Reading a nanobody interface one mutation at a time: the DUF6922 domain-containing protein from Saprospiraceae

Target, the DUF6922 domain-containing protein from a Saprospiraceae bacterium: MEKKSPPQLSRVLFWDTDYDSIDWDGKARYVIERVVTRGNWSDWIITREYYGLDRIRAEMLQSRDLDKKTLNFLSKLFNIPQEQFRCYTYIQLNPGHWVY

Starting nanobody, numbered sequentially along the chain: QVQLVESGGGSVQPGGSLRLSCVVSGYTSSIDYMGWFRQVPGKGLEWVSGIEVKSGTTYYADSVKGRFTISQDNAKNTVYLQMNSLKPEDTAMYYCAAHPSGGGGPFSNLYWGKGTQVTVSS

Here is the predicted structure of the unmutated complex.
């Protein structure tokens, strides 16, 4: 059984919000997006342990805010074609314009 | 450019041990993380273990905690994965990966080796 203590991620990832009031369950997609696009490996490991790979997969399939390299990695991690990710369509429609 | 060469794979019986090595060569760009991934054909890529090069901090997937140990020898530009108490489910192609220092997320610009096969069968 995983313990659900609040994750201790790099605060700099959440520069635009109040870290201590983040709704970790309700804002999971936002959190995971920041980690996989801008976090370090510690942030990724903490996030993986906190949410579990099933939740991360579900949220990342619906994300519009992934870069090409992150998309490629997650496609391999989950063994899901890139075309099944919502962000794949976004990248094709906005070439050269990546998530921050 | 950075090149990674894995070695040490092979066949063992359940309960056996293997030690994988990953030698890093090429450009002198900083590497901040090195890790091991594994893959069974037709399955997704599974992260196994990693090490932060500067701090020496190690990380393990739950499936290998207590059985595998990652270590580094910076004088030889080498990372090791000691695999003990091997199980049939550890059978996979094992890949070494290196993350260069810099911006982007944990998966950006990973350098990959070509892999070394580990087979655990009775």
């Amino acid at each position: 059984m995983e313990k659900k203590s609040p994750p201790q991620l790099s605060r700099v990832l959440f520069w635009d919000t109040d870290y201590d009031s983040i709704d970790w369950d309700g804002k999971a997609r936002y959190v995971i997006e920041r980690v996989v696009t801008r976090g370090n490996w510690s942030d990724w490991i903490i996030t993986r342990e906190y949410y579990g790979l099933d939740r991360i997969r579900a949220e990342m399939l619906q994300s519009r805010d992934l870069d090409k390299k992150t998309l490629n990695f997650l496609s391999k991690l989950f063994n899901i074609p890139q075309e099944q990710f919502r962000c794949y369509t976004y990248i094709q429609l906005n070439p050269g314009h990546w998530v921050y | 450019q950075v090149q990674l060469v894995e070695s040490g794979g092979g066949s063992v019986q359940p309960g056996g041990s293997l030690r994988l090595s990953c030698v890093v060569s090429g450009y002198t760009s900083s590497i901040d993380y090195m890790g091991w991934f594994r893959q069974v054909p037709g399955k997704g890529l599974e992260w196994v273990s990693g090490i932060e090069v500067k701090s020496g901090t190690t990380y393990y997937a739950d499936s290998v905690k207590g059985r595998f140990t990652i270590s580094q020898d910076n004088a030889k530009n080498t990372v090791y994965l000691q695999m003990n108490s091997l199980k049939p489910e550890d059978t996979a192609m094992y890949y070494c990966a290196a993350h260069p220092s810099g911006g982007g997320g944990p998966f950006s610009n990973l350098y990959w080796g070509k892999g070394t096969q580990v087979t655990v069968s009775s």

The structures here, and every change in binding described, are a computational model's predictions; none of it has been measured.

Q: The first mutation is H99K, in CDR3 of the nanobody. What does swapping histidine for lysine do?

A: H99K is favored by the calculation, and it joins the baseline. The contacts don't really say why. Neither H99 nor K99 holds a steady contact with the target in these models. The one recorded gain is elsewhere in CDR3, where the binder's F107 now also rests against the target's T70. That may be part of the benefit, but the link to position 99 is unclear.

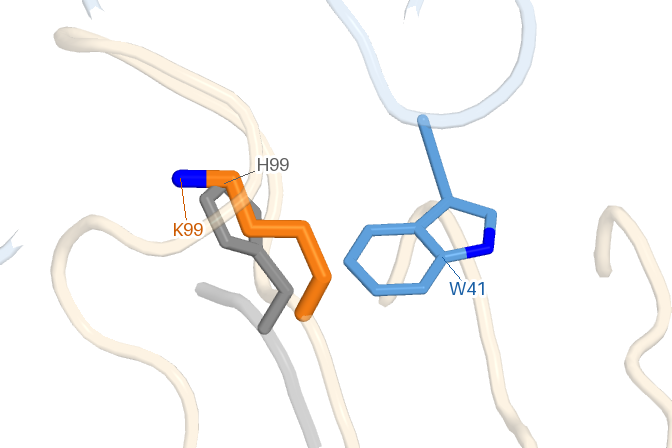
H99K in close-up, with the old side chain gray, the new one orange and the target's W41 blue. The close-ups each come from a single predicted structure, whose polar contacts are dashed; some don't hold up in repeat predictions, and the text doesn't count them.

Q: S108 sits further along CDR3, close to the target's K69 but making little of it. What happens with S108D?

A: The calculation is neutral on S108D, ranking it level with the baseline, which stays as it was. D108 does lie against K69, where S108 made only slight contact, and a negative side chain next to a lysine is sensible chemistry. Yet the neighboring backbone changes too: the bond between G105 and the target's T37 is lost, and one between G104 and R38 appears. Perhaps the gain and the rearrangement offset each other.

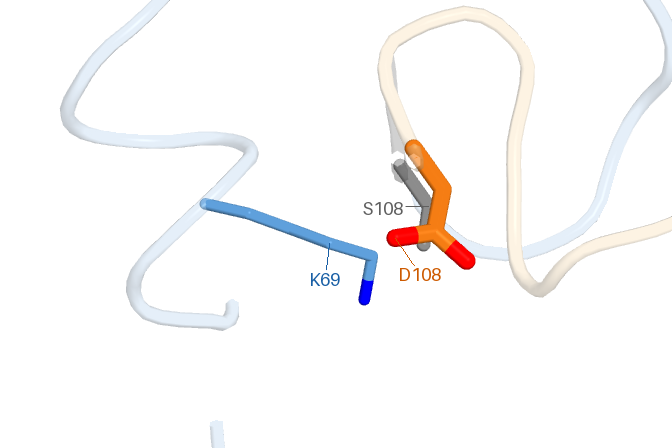
S108D in close-up, with the target's K69.

Q: F107 is a CDR3 phenylalanine in contact with five target residues: V36, W41, W44, T70 and F73. What does F107I do?

A: F107I is strongly disfavored by the calculation, and the baseline is kept. With isoleucine there, the model no longer settles on a dependable placement of the nanobody, so there are no new contacts to read. Isoleucine is greasy enough for this mostly nonpolar site, but it is smaller than phenylalanine and has no aromatic ring. The likely problem is that it cannot replace the ring's broad contact with its neighbors.

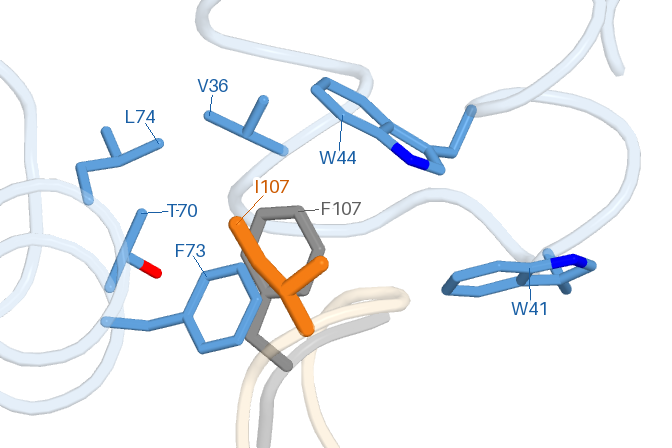
F107I in close-up, with the target's V36, W41, W44, T70, F73 and L74.

Q: Next come two mutations together, Y33L in CDR1 and S108N in CDR3. How does the pair fare?

A: This design is strongly disfavored, and neither mutation is carried forward. In the baseline, Y33 lies against the target's W41, while S108 has only a slight contact with K69. With both changed, the predicted complex loses its definition. Losing the tyrosine's aromatic contact with W41 is a plausible cause, since Y33 has more to lose than S108, but the two mutations were made together and this design cannot separate them.

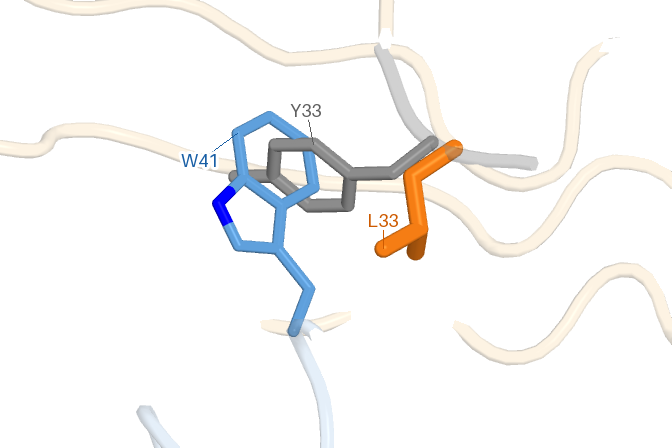
Y33L in close-up, with the target's W41.

Q: What if Y33 changes alone, this time to arginine, as Y33R?

A: Y33R is also strongly disfavored by the calculation, so Y33 stays in the baseline. Here the effect does belong to position 33. The tyrosine's contact with W41 is no longer reliably modelled, and nothing dependable takes its place. Arginine is long and can lie along an aromatic ring, but it also brings a positive charge that is costly to bury. The inference is that W41 is better served here by an aromatic, uncharged partner.

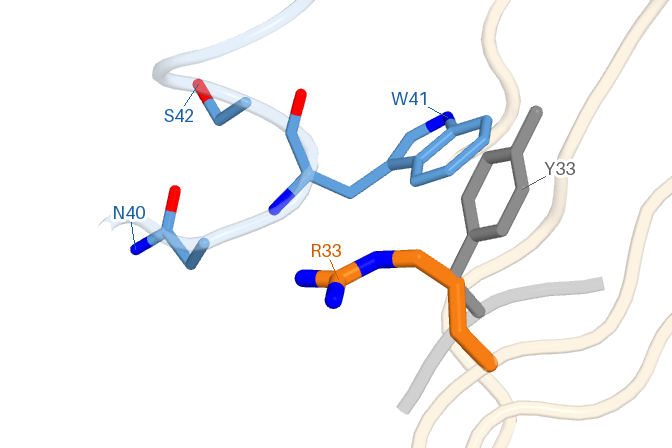
Y33R in close-up, with the target's N40, W41 and S42.

Q: G105 and P106 are neighbors in CDR3. G105 shares a backbone hydrogen bond with the target's T37, and P106 touches V36, G39, W41 and W44. What do G105N and P106F do together?

A: The pair is strongly disfavored, and the baseline does not move. The model cannot place this design with any assurance, so neither the bond to T37 nor the proline's contacts can be counted on. Both mutations add bulk to a closely packed stretch of the loop, and crowding is a reasonable suspicion. Which of the two does the harm can't be told from this design.

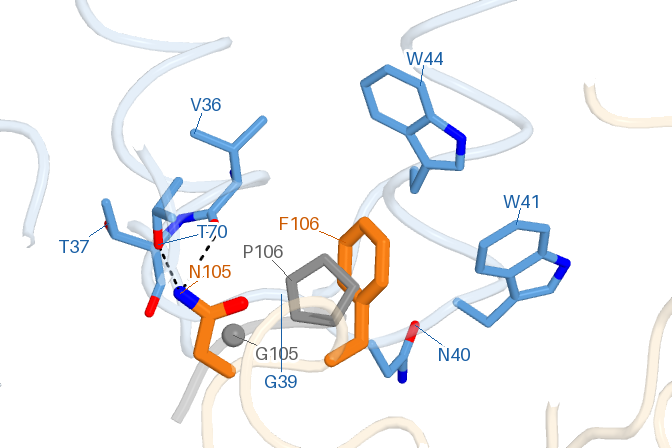
P106F and G105N in close-up, with the target's V36, T37, G39, N40, W41, W44 and T70.

Q: F107Y keeps the aromatic ring and adds just one hydroxyl group. How does that small mutation rank?

A: F107Y is strongly disfavored by the calculation, and F107 remains. The baseline phenylalanine touches V36, W41, W44, T70 and F73, and with tyrosine none of those contacts is predicted dependably. Since the ring itself is kept, the added hydroxyl is the natural suspect: it is polar and takes up room, and most of its surroundings are nonpolar. An aromatic ring alone, then, does not seem to be enough at this position.

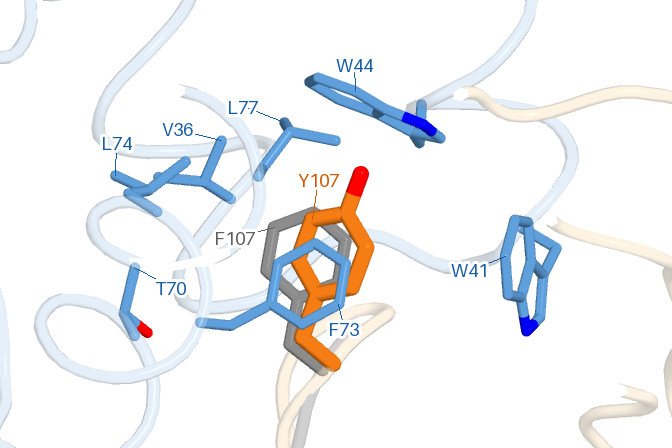
F107Y in close-up, with the target's V36, W41, W44, T70, F73, L74 and L77.

Q: Another pair follows: Y59A in CDR2, where Y59 touches the target's I45, and P106L in CDR3. What is the result?

A: Strongly disfavored once more, and both original residues stay in the baseline. Y59A strips away nearly all of a large side chain, while P106L trades a compact, rigid residue for a more flexible one beside V36, G39, W41 and W44. Either could weaken the predicted interface, which is no longer well defined here. Because they were changed together, the loss can't be assigned to one of them.

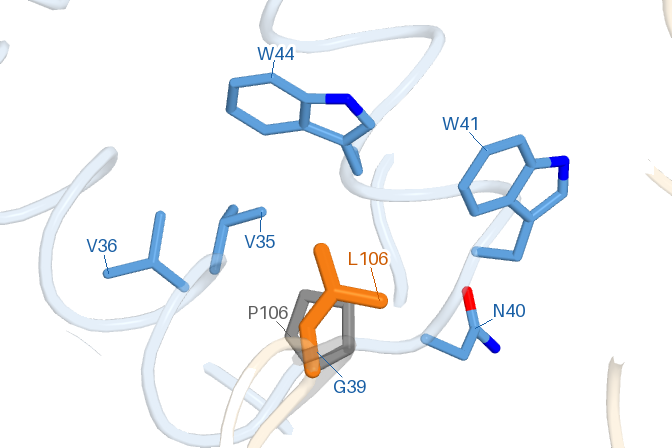
P106L in close-up, with the target's V35, V36, G39, N40, W41 and W44.

Q: L110, near the end of CDR3, rests against the target's F73. What does L110A do?

A: L110A is strongly disfavored by the calculation, and the leucine is kept. Alanine is still nonpolar, so what changes is mainly size. The shorter side chain probably leaves F73 without enough nonpolar surface to rest on, and the modelled complex becomes uncertain as a whole. One contact in the baseline seems to matter a good deal.

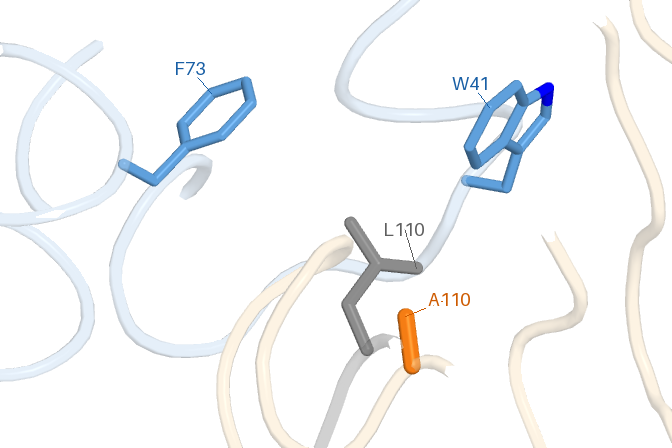
L110A in close-up, with the target's W41 and F73.

Q: T58I in CDR2 and N109D in CDR3 are tried together. T58 has no steady contact with the target, and N109 makes only a slight one with K69. How do they do?

A: The pair is favored by the calculation, and both mutations enter the baseline. The visible change is at position 109, where D109 forms a salt bridge with K69: a negative side chain meeting a positive one. I58 is no closer to a steady target contact than T58 was, and F107 loses its touch on T70. The salt bridge is the likeliest source of the gain, but T58I was never tested alone, so its share is unknown.

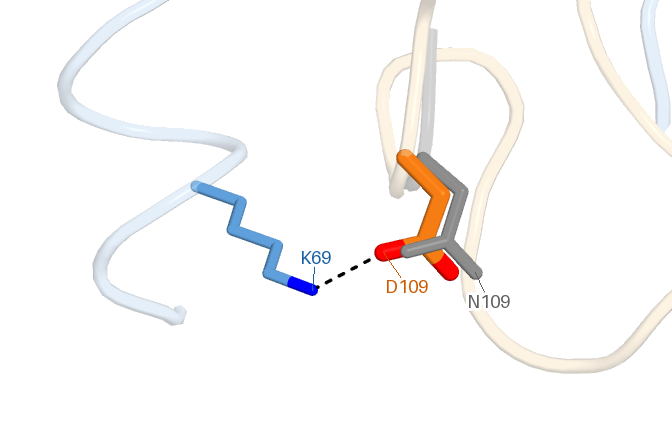
N109D in close-up, with the target's K69.

Q: P106F now appears alone, on the baseline that carries D109. What does it do?

A: P106F is strongly disfavored, and P106 stays. This time the model does show a placement. F106 touches N40 and W41 and shares a backbone hydrogen bond with G39, but the proline's contacts with V36 and W44 are gone. The damage also spreads, as D109 loses its salt bridge with K69 and L110 its contact with F73. A large ring probably doesn't fit where the compact proline did, and the rest of the loop appears to pay for it.

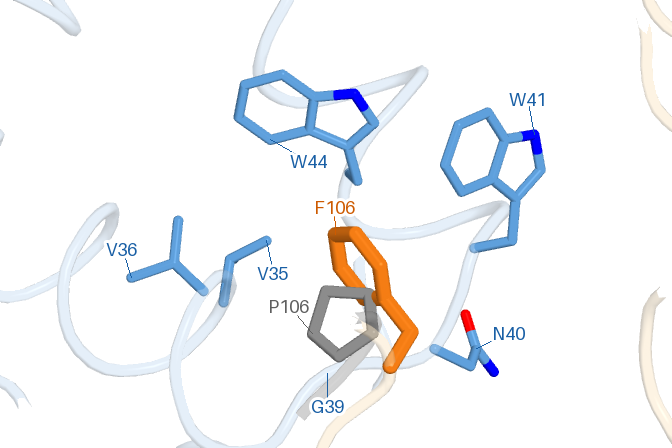
P106F in close-up, with the target's V35, V36, G39, N40, W41 and W44.

Q: E52, in CDR2, lies near the target's S42 with little real contact. What does E52M do?

A: E52M is favored by the calculation and becomes part of the baseline. M52 lies against both W41 and S42, where the glutamate offered almost nothing. Methionine is uncharged, flexible and nonpolar, which suits the face of a tryptophan better than a negative charge does. Nearby, Y59 gains a hydrogen bond to S42, and F107 touches T70 again.

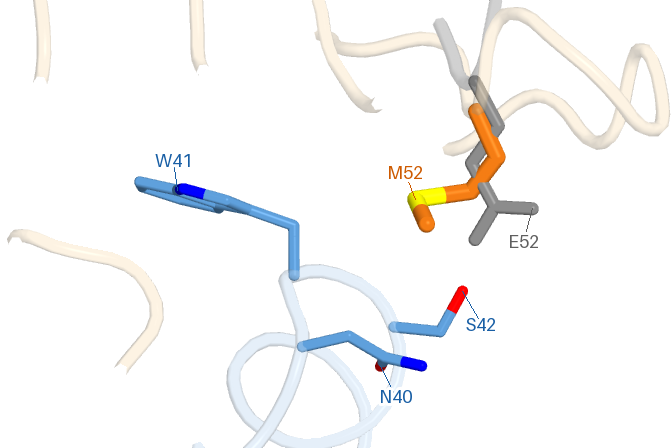
E52M in close-up, with the target's N40, W41 and S42.

Q: Y33R is tried again, now with M52 and D109 in place. Does the new baseline change the answer?

A: It does not: Y33R is again strongly disfavored by the calculation, and the tyrosine stays. Y33 still lies against W41 in the baseline, and with arginine the predicted arrangement is again unreliable. The improvements elsewhere don't make up for the change, which fits the idea that W41 calls for an uncharged aromatic partner at this spot.

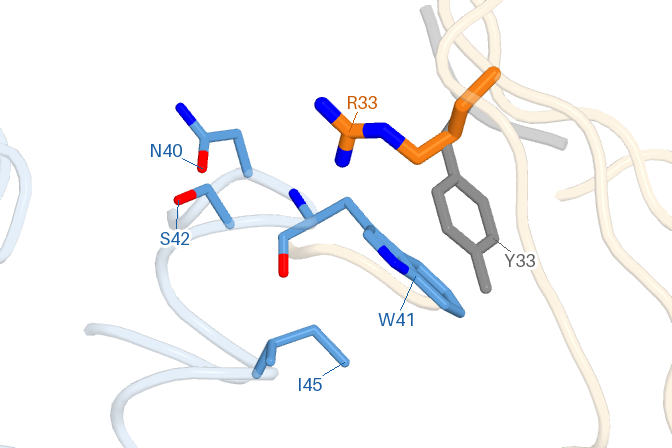
Y33R in close-up on the updated baseline, with the target's N40, W41, S42 and I45.

Q: Position 108 comes up again with S108T, which adds a single methyl group. What changes?

A: Very little: the calculation neither favors nor disfavors S108T, and the baseline keeps its serine. T108 does lie against K69 where S108 hardly reached it, yet the ranking stays level. The same was true of aspartate here, so extra contact with K69 from position 108 seems to be worth little.

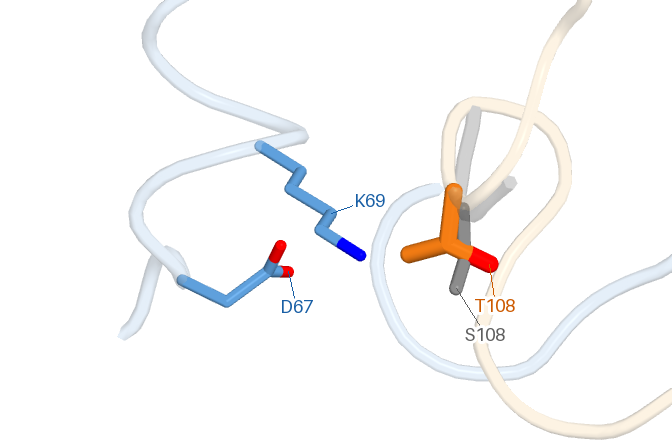
S108T in close-up, with the target's D67 and K69.

Q: P106F is tested on the current baseline, where P106 touches V36, G39, W41 and W44 and its backbone also hydrogen-bonds to W41. How does it rank?

A: P106F is strongly disfavored here as well, and the proline is retained. No trustworthy placement comes out of the model, so the contacts that P106 had can't be assumed to survive. The simplest reading is still one of size, with phenylalanine too bulky for the space the proline fills.

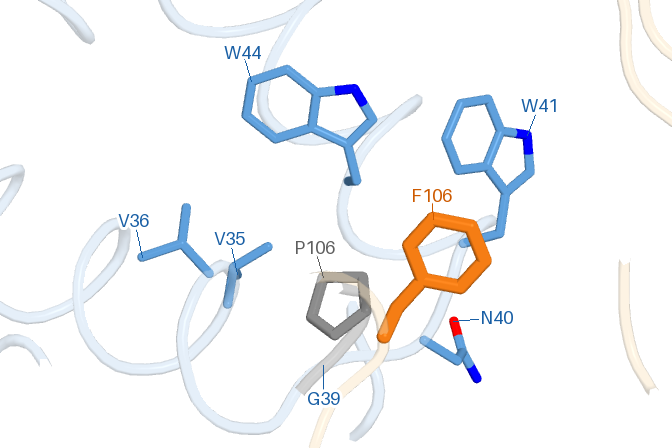
P106F in close-up on the current baseline, with the target's V35, V36, G39, N40, W41 and W44.

Q: F107L puts a flexible, nonpolar side chain in place of the phenylalanine. What does the calculation make of it?

A: F107L is strongly disfavored, and the baseline stands. L107 keeps contact with V36, W41, W44 and F73 and gives up only T70. Around it, P106 picks up V35 and N40, and S108 reaches K69, but M52 and Y59 both lose their hold on S42. The contact list alone doesn't account for so large a drop. Leucine's lack of a flat ring may mean a poorer fit even where contacts remain.

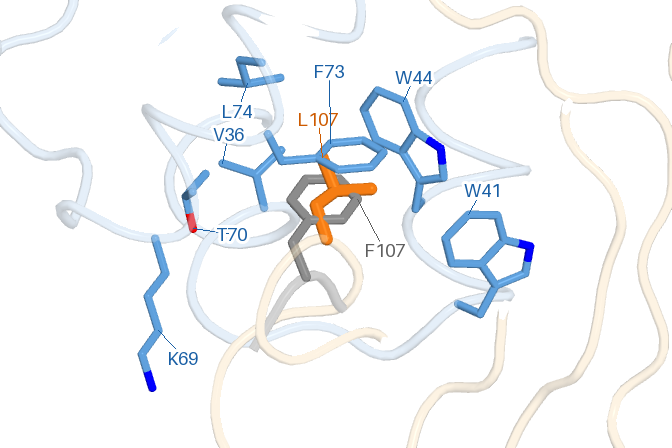
F107L in close-up, with the target's V36, W41, W44, K69, T70, F73 and L74.

The best design is therefore the baseline reached with E52M. It carries H99K, T58I, N109D and E52M, and the calculation strongly favors it over the starting nanobody.

Final nanobody: QVQLVESGGGSVQPGGSLRLSCVVSGYTSSIDYMGWFRQVPGKGLEWVSGIMVKSGTIYYADSVKGRFTISQDNAKNTVYLQMNSLKPEDTAMYYCAAKPSGGGGPFSDLYWGKGTQVTVSS

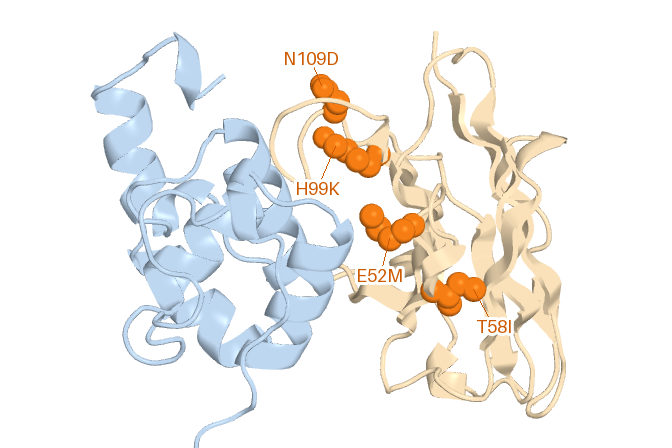
The whole final complex, with the target pale blue, the nanobody pale orange and the side chains that differ from the start shown as orange spheres.

What does this target want from a binder? Above all, the predictions favor a well-fitted nonpolar surface around W41, V36, W44 and F73. Position 107 should stay phenylalanine: isoleucine and leucine lack the ring, tyrosine adds a hydroxyl, and all three are strongly disfavored. Position 106 favors compact proline. Phenylalanine fails there on its own, while the case against leucine is weaker because it was tested only alongside Y59A. Position 110 needs more bulk than alanine to cover F73.

Position 33 favors tyrosine against W41. Arginine is the clear thing to avoid, and leucine is doubtful, having been tried only with S108N. Position 52 does better with nonpolar methionine than with charged glutamate.

K69 is the place for a negative charge, and position 109 appears to be where it pays, though T58I came along with that mutation. Position 108 is more forgiving, with serine, aspartate and threonine ranking alike. Lysine at 99 is favored for reasons the contacts leave open. The general advice from these predictions is to keep the aromatic and proline core of the loop intact, and to look for gains at its edges, where a side chain is not yet doing much.